Reading an antibody interface on a CsbD-like protein

Target, a CsbD-like domain-containing protein from Rhodoferax sp. TH121: MKDAARYWALVESNWKQLAGQAKAQWGKFTDEELTAIAGRREQFMGKLQEHYALSTLEVERQMAQWARKASEPWFKKPPEKDTPS

Starting antibody Fv, heavy and light chains: VH: QVQLVQSGAEVKKPGSSVKVSCKASGGTFSDFIYSWVRQAPGQGLEWMGGIFPIFDTTNYAQKFQGRVTITADESTSTAYMELSSLRSEDTAVYYCARNVGDPDDSSSSSGGLGYIWGQGTTVTVSS VL: QSALTQPASVSASPGQSITISCTGTSSDVSRYEYVSWYQQHPGKAPKLLIFDVSKRPSGVSHRFSGSKSGNTASLTISGLQAEDEADYYCASDDYKKGNVFGTGTKVTVL

The site centers on the target's A53–S55 loop and the helix that follows it. The light chain meets the loop, while the heavy chain lies against L57, E60, R61 and A64 and reaches K2 and A4. Numbering is sequential along each chain. All structures and binding effects here are computed predictions, and none is measured. Each variant is built on and compared with the reference, the best design so far.

1. Does heavy T to W at position 57 improve binding? No, predicted binding is far worse. In CDR-H2, heavy T57 packs against target L57 and E60 and hydrogen-bonds to E60. The variant has no reliable pose, but a large indole plausibly cannot fit where the small threonine sits.

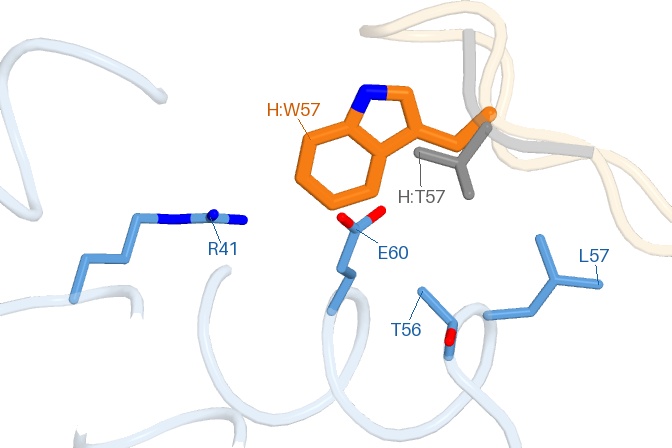
Heavy T to W at position 57 near target R41, T56, L57 and E60, with the old side chain gray, the new orange and the target blue. Dashes in these pictures mark polar contacts in a single prediction; the text counts only contacts that most of the models share.

2. What do heavy D to T at position 104, heavy S to D at 109 and light D to P at 94 do to affinity? They lower it, by prediction. Heavy S109 makes a backbone hydrogen bond to target R61, whereas heavy D104 only grazes K69 and light D94 brushes A53 and S55. No dependable pose emerges, so the blame cannot be assigned.

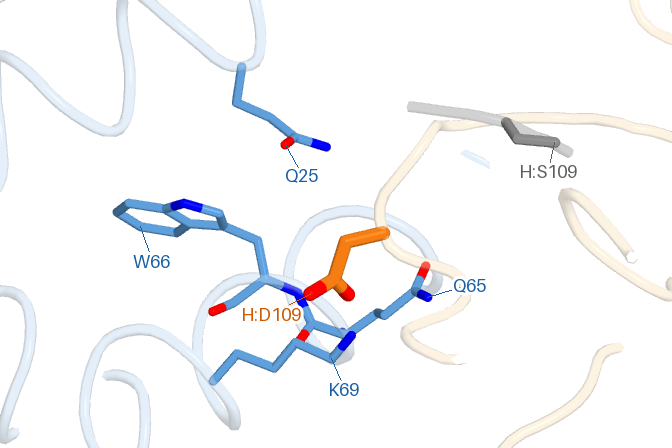
Heavy S to D at position 109, with target Q25, Q65, W66 and K69.

3. In what direction, if any, do heavy D to Q at position 31, I to R at 33 and N to W at 99 move binding? Downward, in the model. Heavy I33 packs on target L57 and R61, and the other two lightly touch R61. Arginine may bring an unwelcome positive charge beside R61, and tryptophan may crowd the helix, but the pose is uncertain and neither change is isolated.

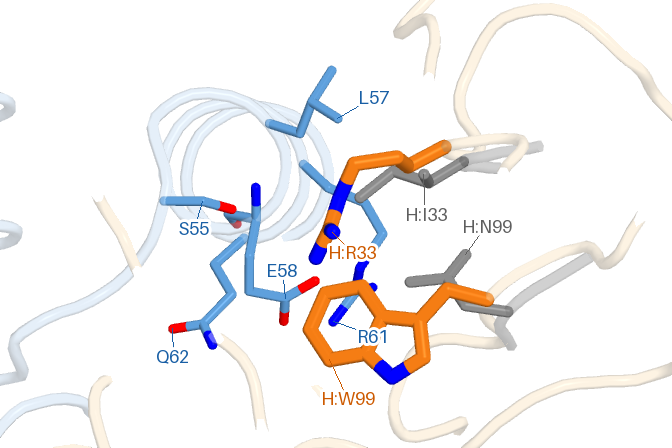
Heavy I to R at position 33 and N to W at 99, with target S55, L57, E58, R61 and Q62.

4. Would the antibody bind better or worse after light D to V at position 93? Far worse, the prediction says. Light D93 in CDR-L3 hydrogen-bonds to both the side chain and the backbone of target S55. Valine's side chain can do neither, which probably explains why the variant finds no convincing pose.

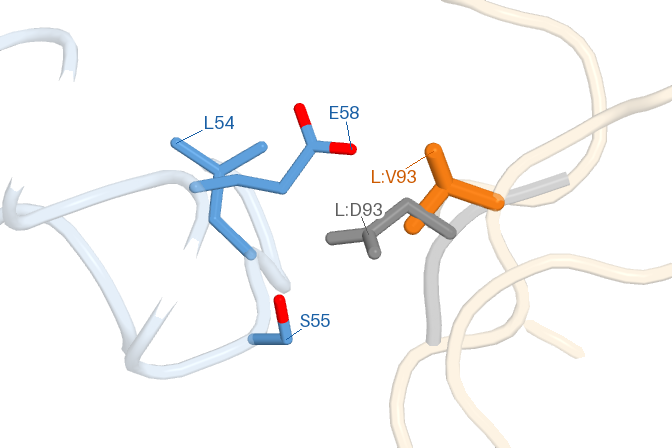
Light D to V at position 93, with target L54, S55 and E58.

5. Is the variant with heavy G to N at position 50 going to bind worse? Yes, it is expected to be much worse. Heavy G50 makes only slight contact with target L57, and the variant cannot be placed reliably. Glycine may matter for the space it leaves, or for the shape it allows CDR-H2.

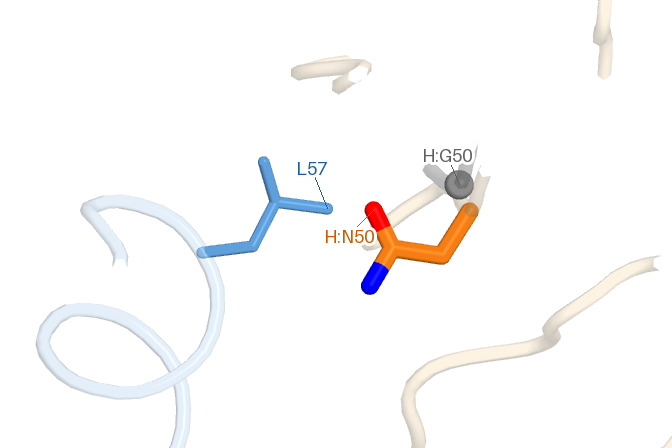
Heavy G to N at position 50, with target L57.

6. Do heavy D to N at position 31, V to L at 100 and S to P at 108, with light D to I at 94, improve binding? Yes, predicted binding goes up, and this becomes the reference. Heavy P108 packs on target Q25, W26 and Q62, which serine only skims; its ring may also stiffen CDR-H3. Heavy N31 and light I94 remain peripheral, and heavy L100 makes no lasting contact. Light K96 and K97 gain backbone bonds to target L54 and T56, while light Y95 trades its bond to A53 for packing on E50. The four changes share the credit.

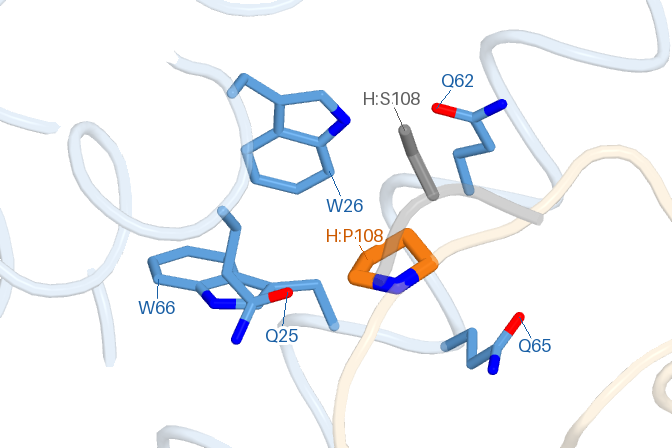
Heavy S to P at position 108, with target Q25, W26, Q62, Q65 and W66.

7. What do heavy I to W at position 33, D to Y at 102 and S to E at 109 do to affinity? They reduce predicted affinity, and the pose shifts. Heavy W33 keeps target L57 but loses R61. Heavy Y102 packs on A4 and A64 instead of making a backbone bond to Q65, and heavy E109 loses the backbone bond to R61. The larger side chains seem to loosen the hold on this helix.

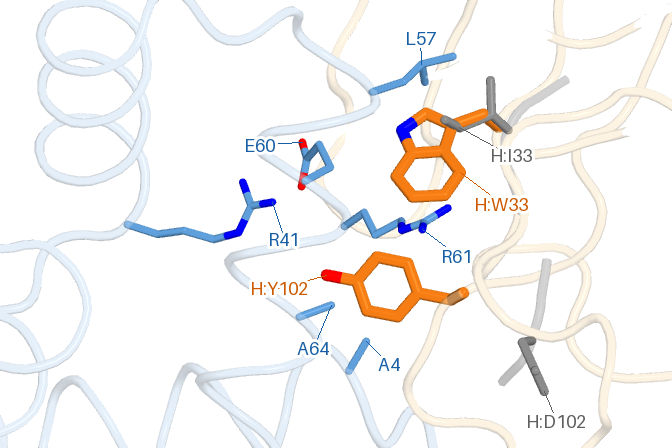
Heavy I to W at position 33 and D to Y at 102, with target A4, R41, L57, E60, R61 and A64.

8. Which way, if any, do heavy I to L at position 33, F to Y at 55, S to R at 106 and S to Q at 109 move binding? Sharply downward, as modelled. In the reference, heavy I33 and S109 hold target R61, heavy F55 packs on A4 and E60, and heavy S106 lies against K69. Even conservative swaps alter shape, and arginine near K69 could be repelled, but without a trustworthy pose the cause stays open.

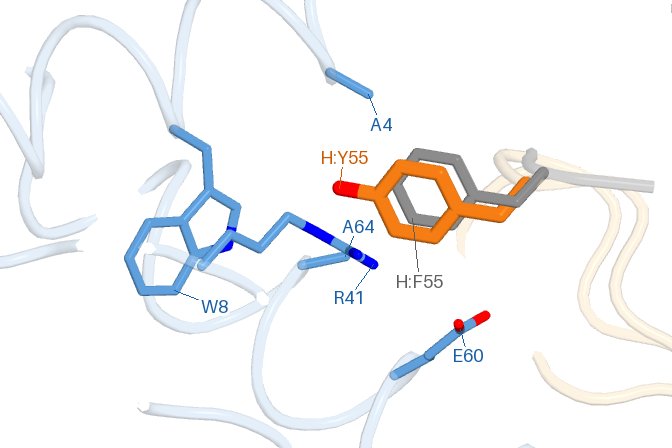
Heavy F to Y at position 55, with target A4, W8, R41, E60 and A64.

9. Would binding be better or worse after heavy D to S at position 105? Neither; it is predicted to be similar, so the reference stays. Heavy D105 grazes target Q65 and K69, serine grazes only K69, and heavy P108 loses its packing on Q62. The negative charge at this edge apparently contributes little.

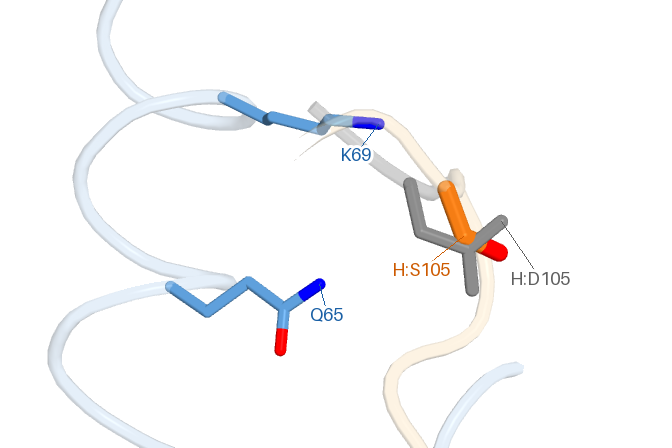
Heavy D to S at position 105, with target Q65 and K69.

10. Will heavy G to L at position 50, with light R to F at 31, K to F at 96 and G to S at 98, bind worse? Yes, far worse by prediction, with no credible pose. In the reference, light R31 hydrogen-bonds to the backbone of target E50, and light K96 packs on Q49 and pairs its backbone with L54. Both glycines are marginal contacts, heavy G50 at L57 and light G98 at S55. Filling heavy position 50 fits the loss in variant 5, though any of these changes could contribute.

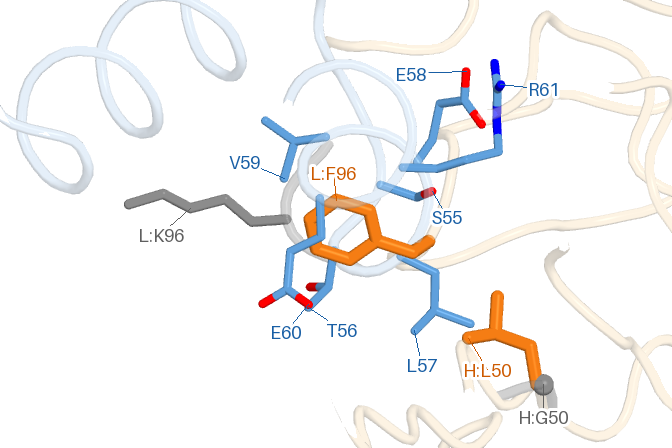
Light K to F at position 96 and heavy G to L at 50, with target S55 through R61.

11. Does heavy F to L at position 52 improve binding? No, computed binding stays about the same, and the change is not kept. Leucine preserves the packing on target E60 and R61 but lets go of A64, which heavy I54 picks up. Nonpolar contact seems to matter more here than an aromatic ring.

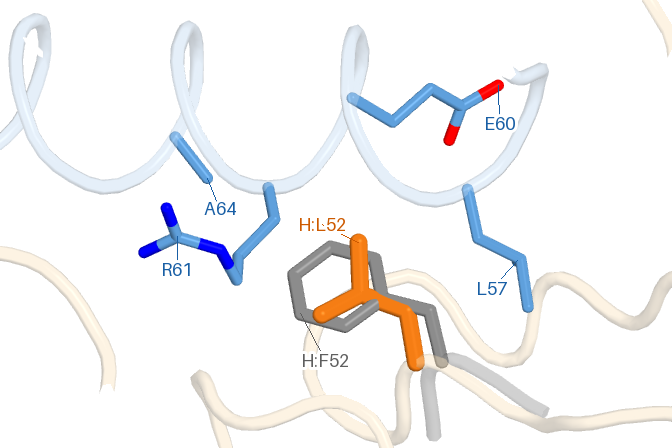
Heavy F to L at position 52, with target L57, E60, R61 and A64.

12. What does heavy F to V at position 55 do to affinity? It raises predicted affinity, making this the reference. Valine keeps target E60 and gives up A4. Heavy N59 gains packing on target T56, while heavy T57 loses its packing and hydrogen bond with E60. These contacts do not readily explain the gain; perhaps the smaller side chain lets CDR-H2 settle more comfortably.

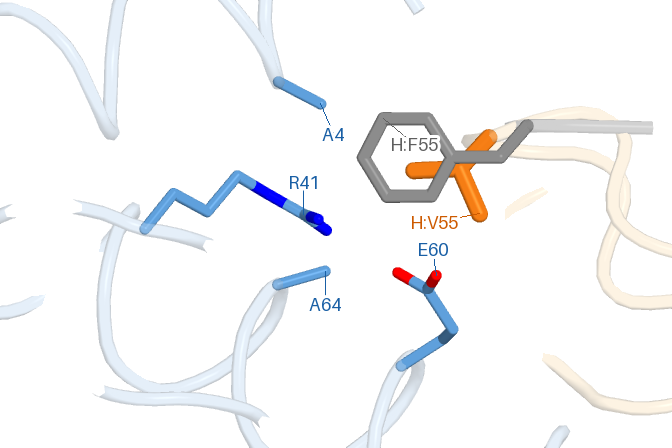
Heavy F to V at position 55, with target A4, R41, E60 and A64.

13. In what direction, if any, does light G to E at position 98 move binding? Steeply downward, in the prediction. Glycine's faint contact with target S55 disappears, as does the backbone bond from light K96 to target T56. Glutamate makes no stable contact of its own, so the likely cost is a disturbed CDR-L3 that depends on glycine's flexibility or small size.

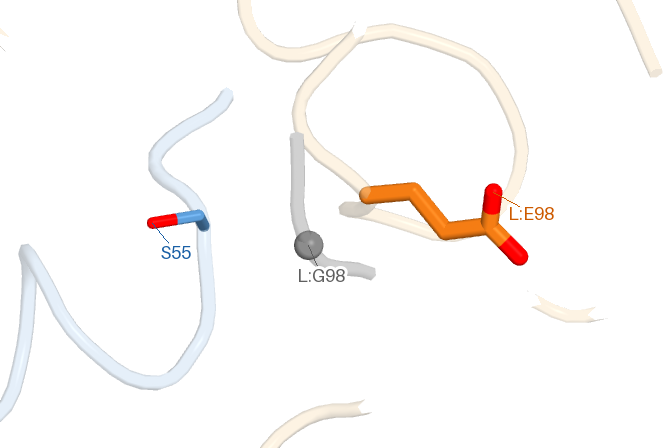
Light G to E at position 98, with target S55.

14. Would binding be better or worse after heavy F to L at position 52, V to F at 55 and P to S at 108, with light I to D at 94? Worse, according to the model. Heavy L52 again releases target A64, while heavy F55 spreads over A4, R41, E60 and A64. Heavy S108 exchanges Q25, W26 and Q62 for Y52, light D94 drifts off the target, and light D93 stops packing on S55. Three of the changes undo parts of earlier gains, and the broader phenylalanine contact does not compensate.

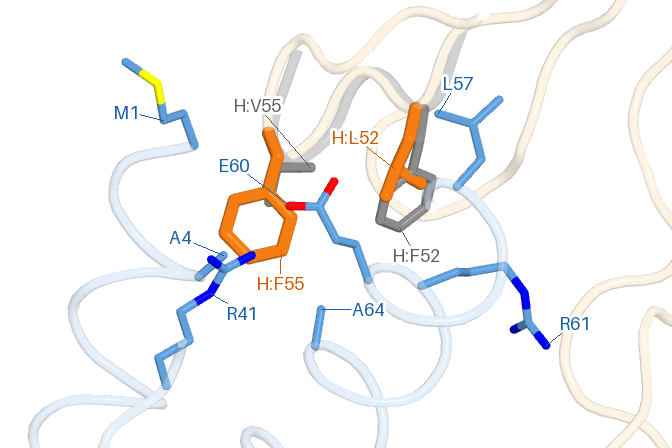
Heavy F to L at position 52 and V to F at 55, with target A4, R41, L57, E60, R61 and A64.

15. Will heavy S to A at position 106 and S to V at 110, with light K to Q at 97, bind worse? No, predicted binding is better, and this becomes the reference. Heavy A106 makes a backbone bond to target Q25, which serine only brushes. Heavy V110 keeps the packing on E58 with a more nonpolar surface, and light Q97 strengthens the modelled backbone bonding to T56. Target K2 gains a backbone bond from heavy P53 and a salt bridge with heavy E74. No single change can be credited.

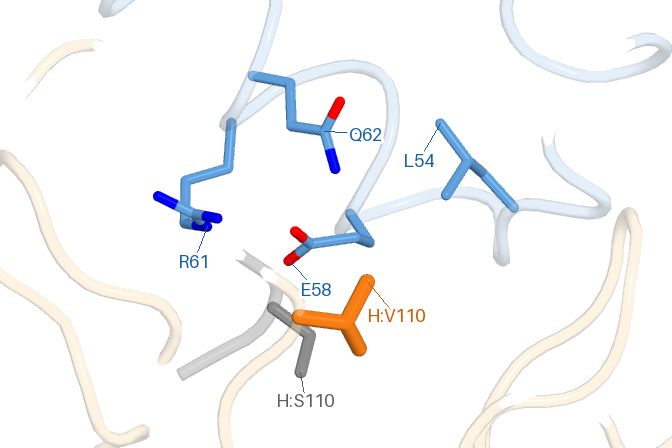
Heavy S to V at position 110, with target L54, E58, R61 and Q62.

16. Does heavy P to E at position 103 improve binding? No, predicted binding is about level, so the reference stands. Proline's backbone bond to target R68 goes, glutamate finds no steady partner, and the bonds to K2 are lost. In exchange, heavy D102 forms a salt bridge with R61 and heavy I54 a backbone bond with M1. Losses and gains appear to cancel.

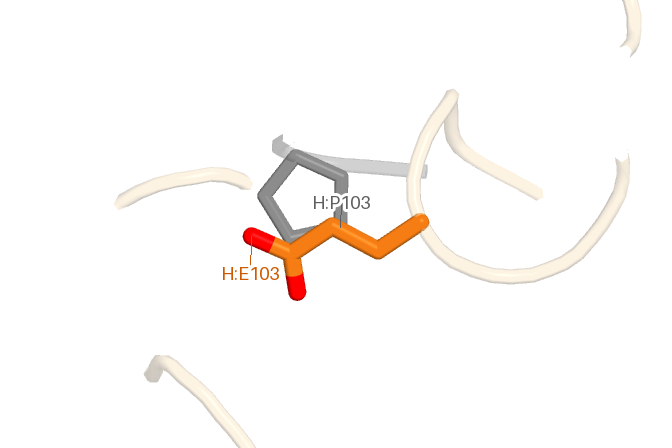
Heavy P to E at position 103.

Variant 15 is the best overall, with a confidently modelled interface and predicted binding far better than the start. It carries the changes from variants 6, 12 and 15.

Final design: VH: QVQLVQSGAEVKKPGSSVKVSCKASGGTFSNFIYSWVRQAPGQGLEWMGGIFPIVDTTNYAQKFQGRVTITADESTSTAYMELSSLRSEDTAVYYCARNLGDPDDASPSVGGLGYIWGQGTTVTVSS VL: QSALTQPASVSASPGQSITISCTGTSSDVSRYEYVSWYQQHPGKAPKLLIFDVSKRPSGVSHRFSGSKSGNTASLTISGLQAEDEADYYCASDIYKQGNVFGTGTKVTVL

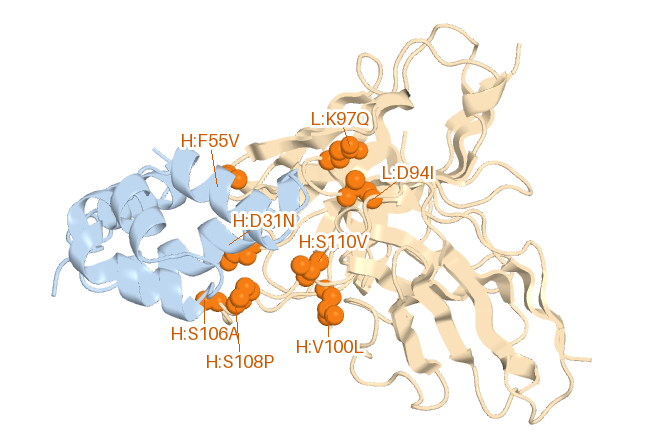
The final complex, with the target pale blue, the antibody pale orange and side chains that differ from the start as orange spheres.

At the target's A53–T56 stretch, the predictions favor hydrogen bonding from CDR-L3: aspartate at light 93 for S55, and the backbones of light 96 and 97 for L54 and T56. Aromatic light Y34 and Y95 pack alongside.

Along target L57 to A64, they favor modest, mostly nonpolar side chains: heavy I33, F or L at heavy 52, valine at heavy 55 and the small heavy T57. In CDR-H3, the favored designs keep heavy D102 and S109 for backbone bonds to Q65 and R61. Heavy P108 against Q25 and W26, A106 and V110 also belong to the best design, though their support comes only from combined changes.

The predictions argue against replacing the glycines at heavy 50 and light 98, putting a bulky ring at heavy 57, or removing the hydrogen-bonding side chain at light 93. Heavy 103 and 105 look tolerant, but the changes tried there bring no predicted gain.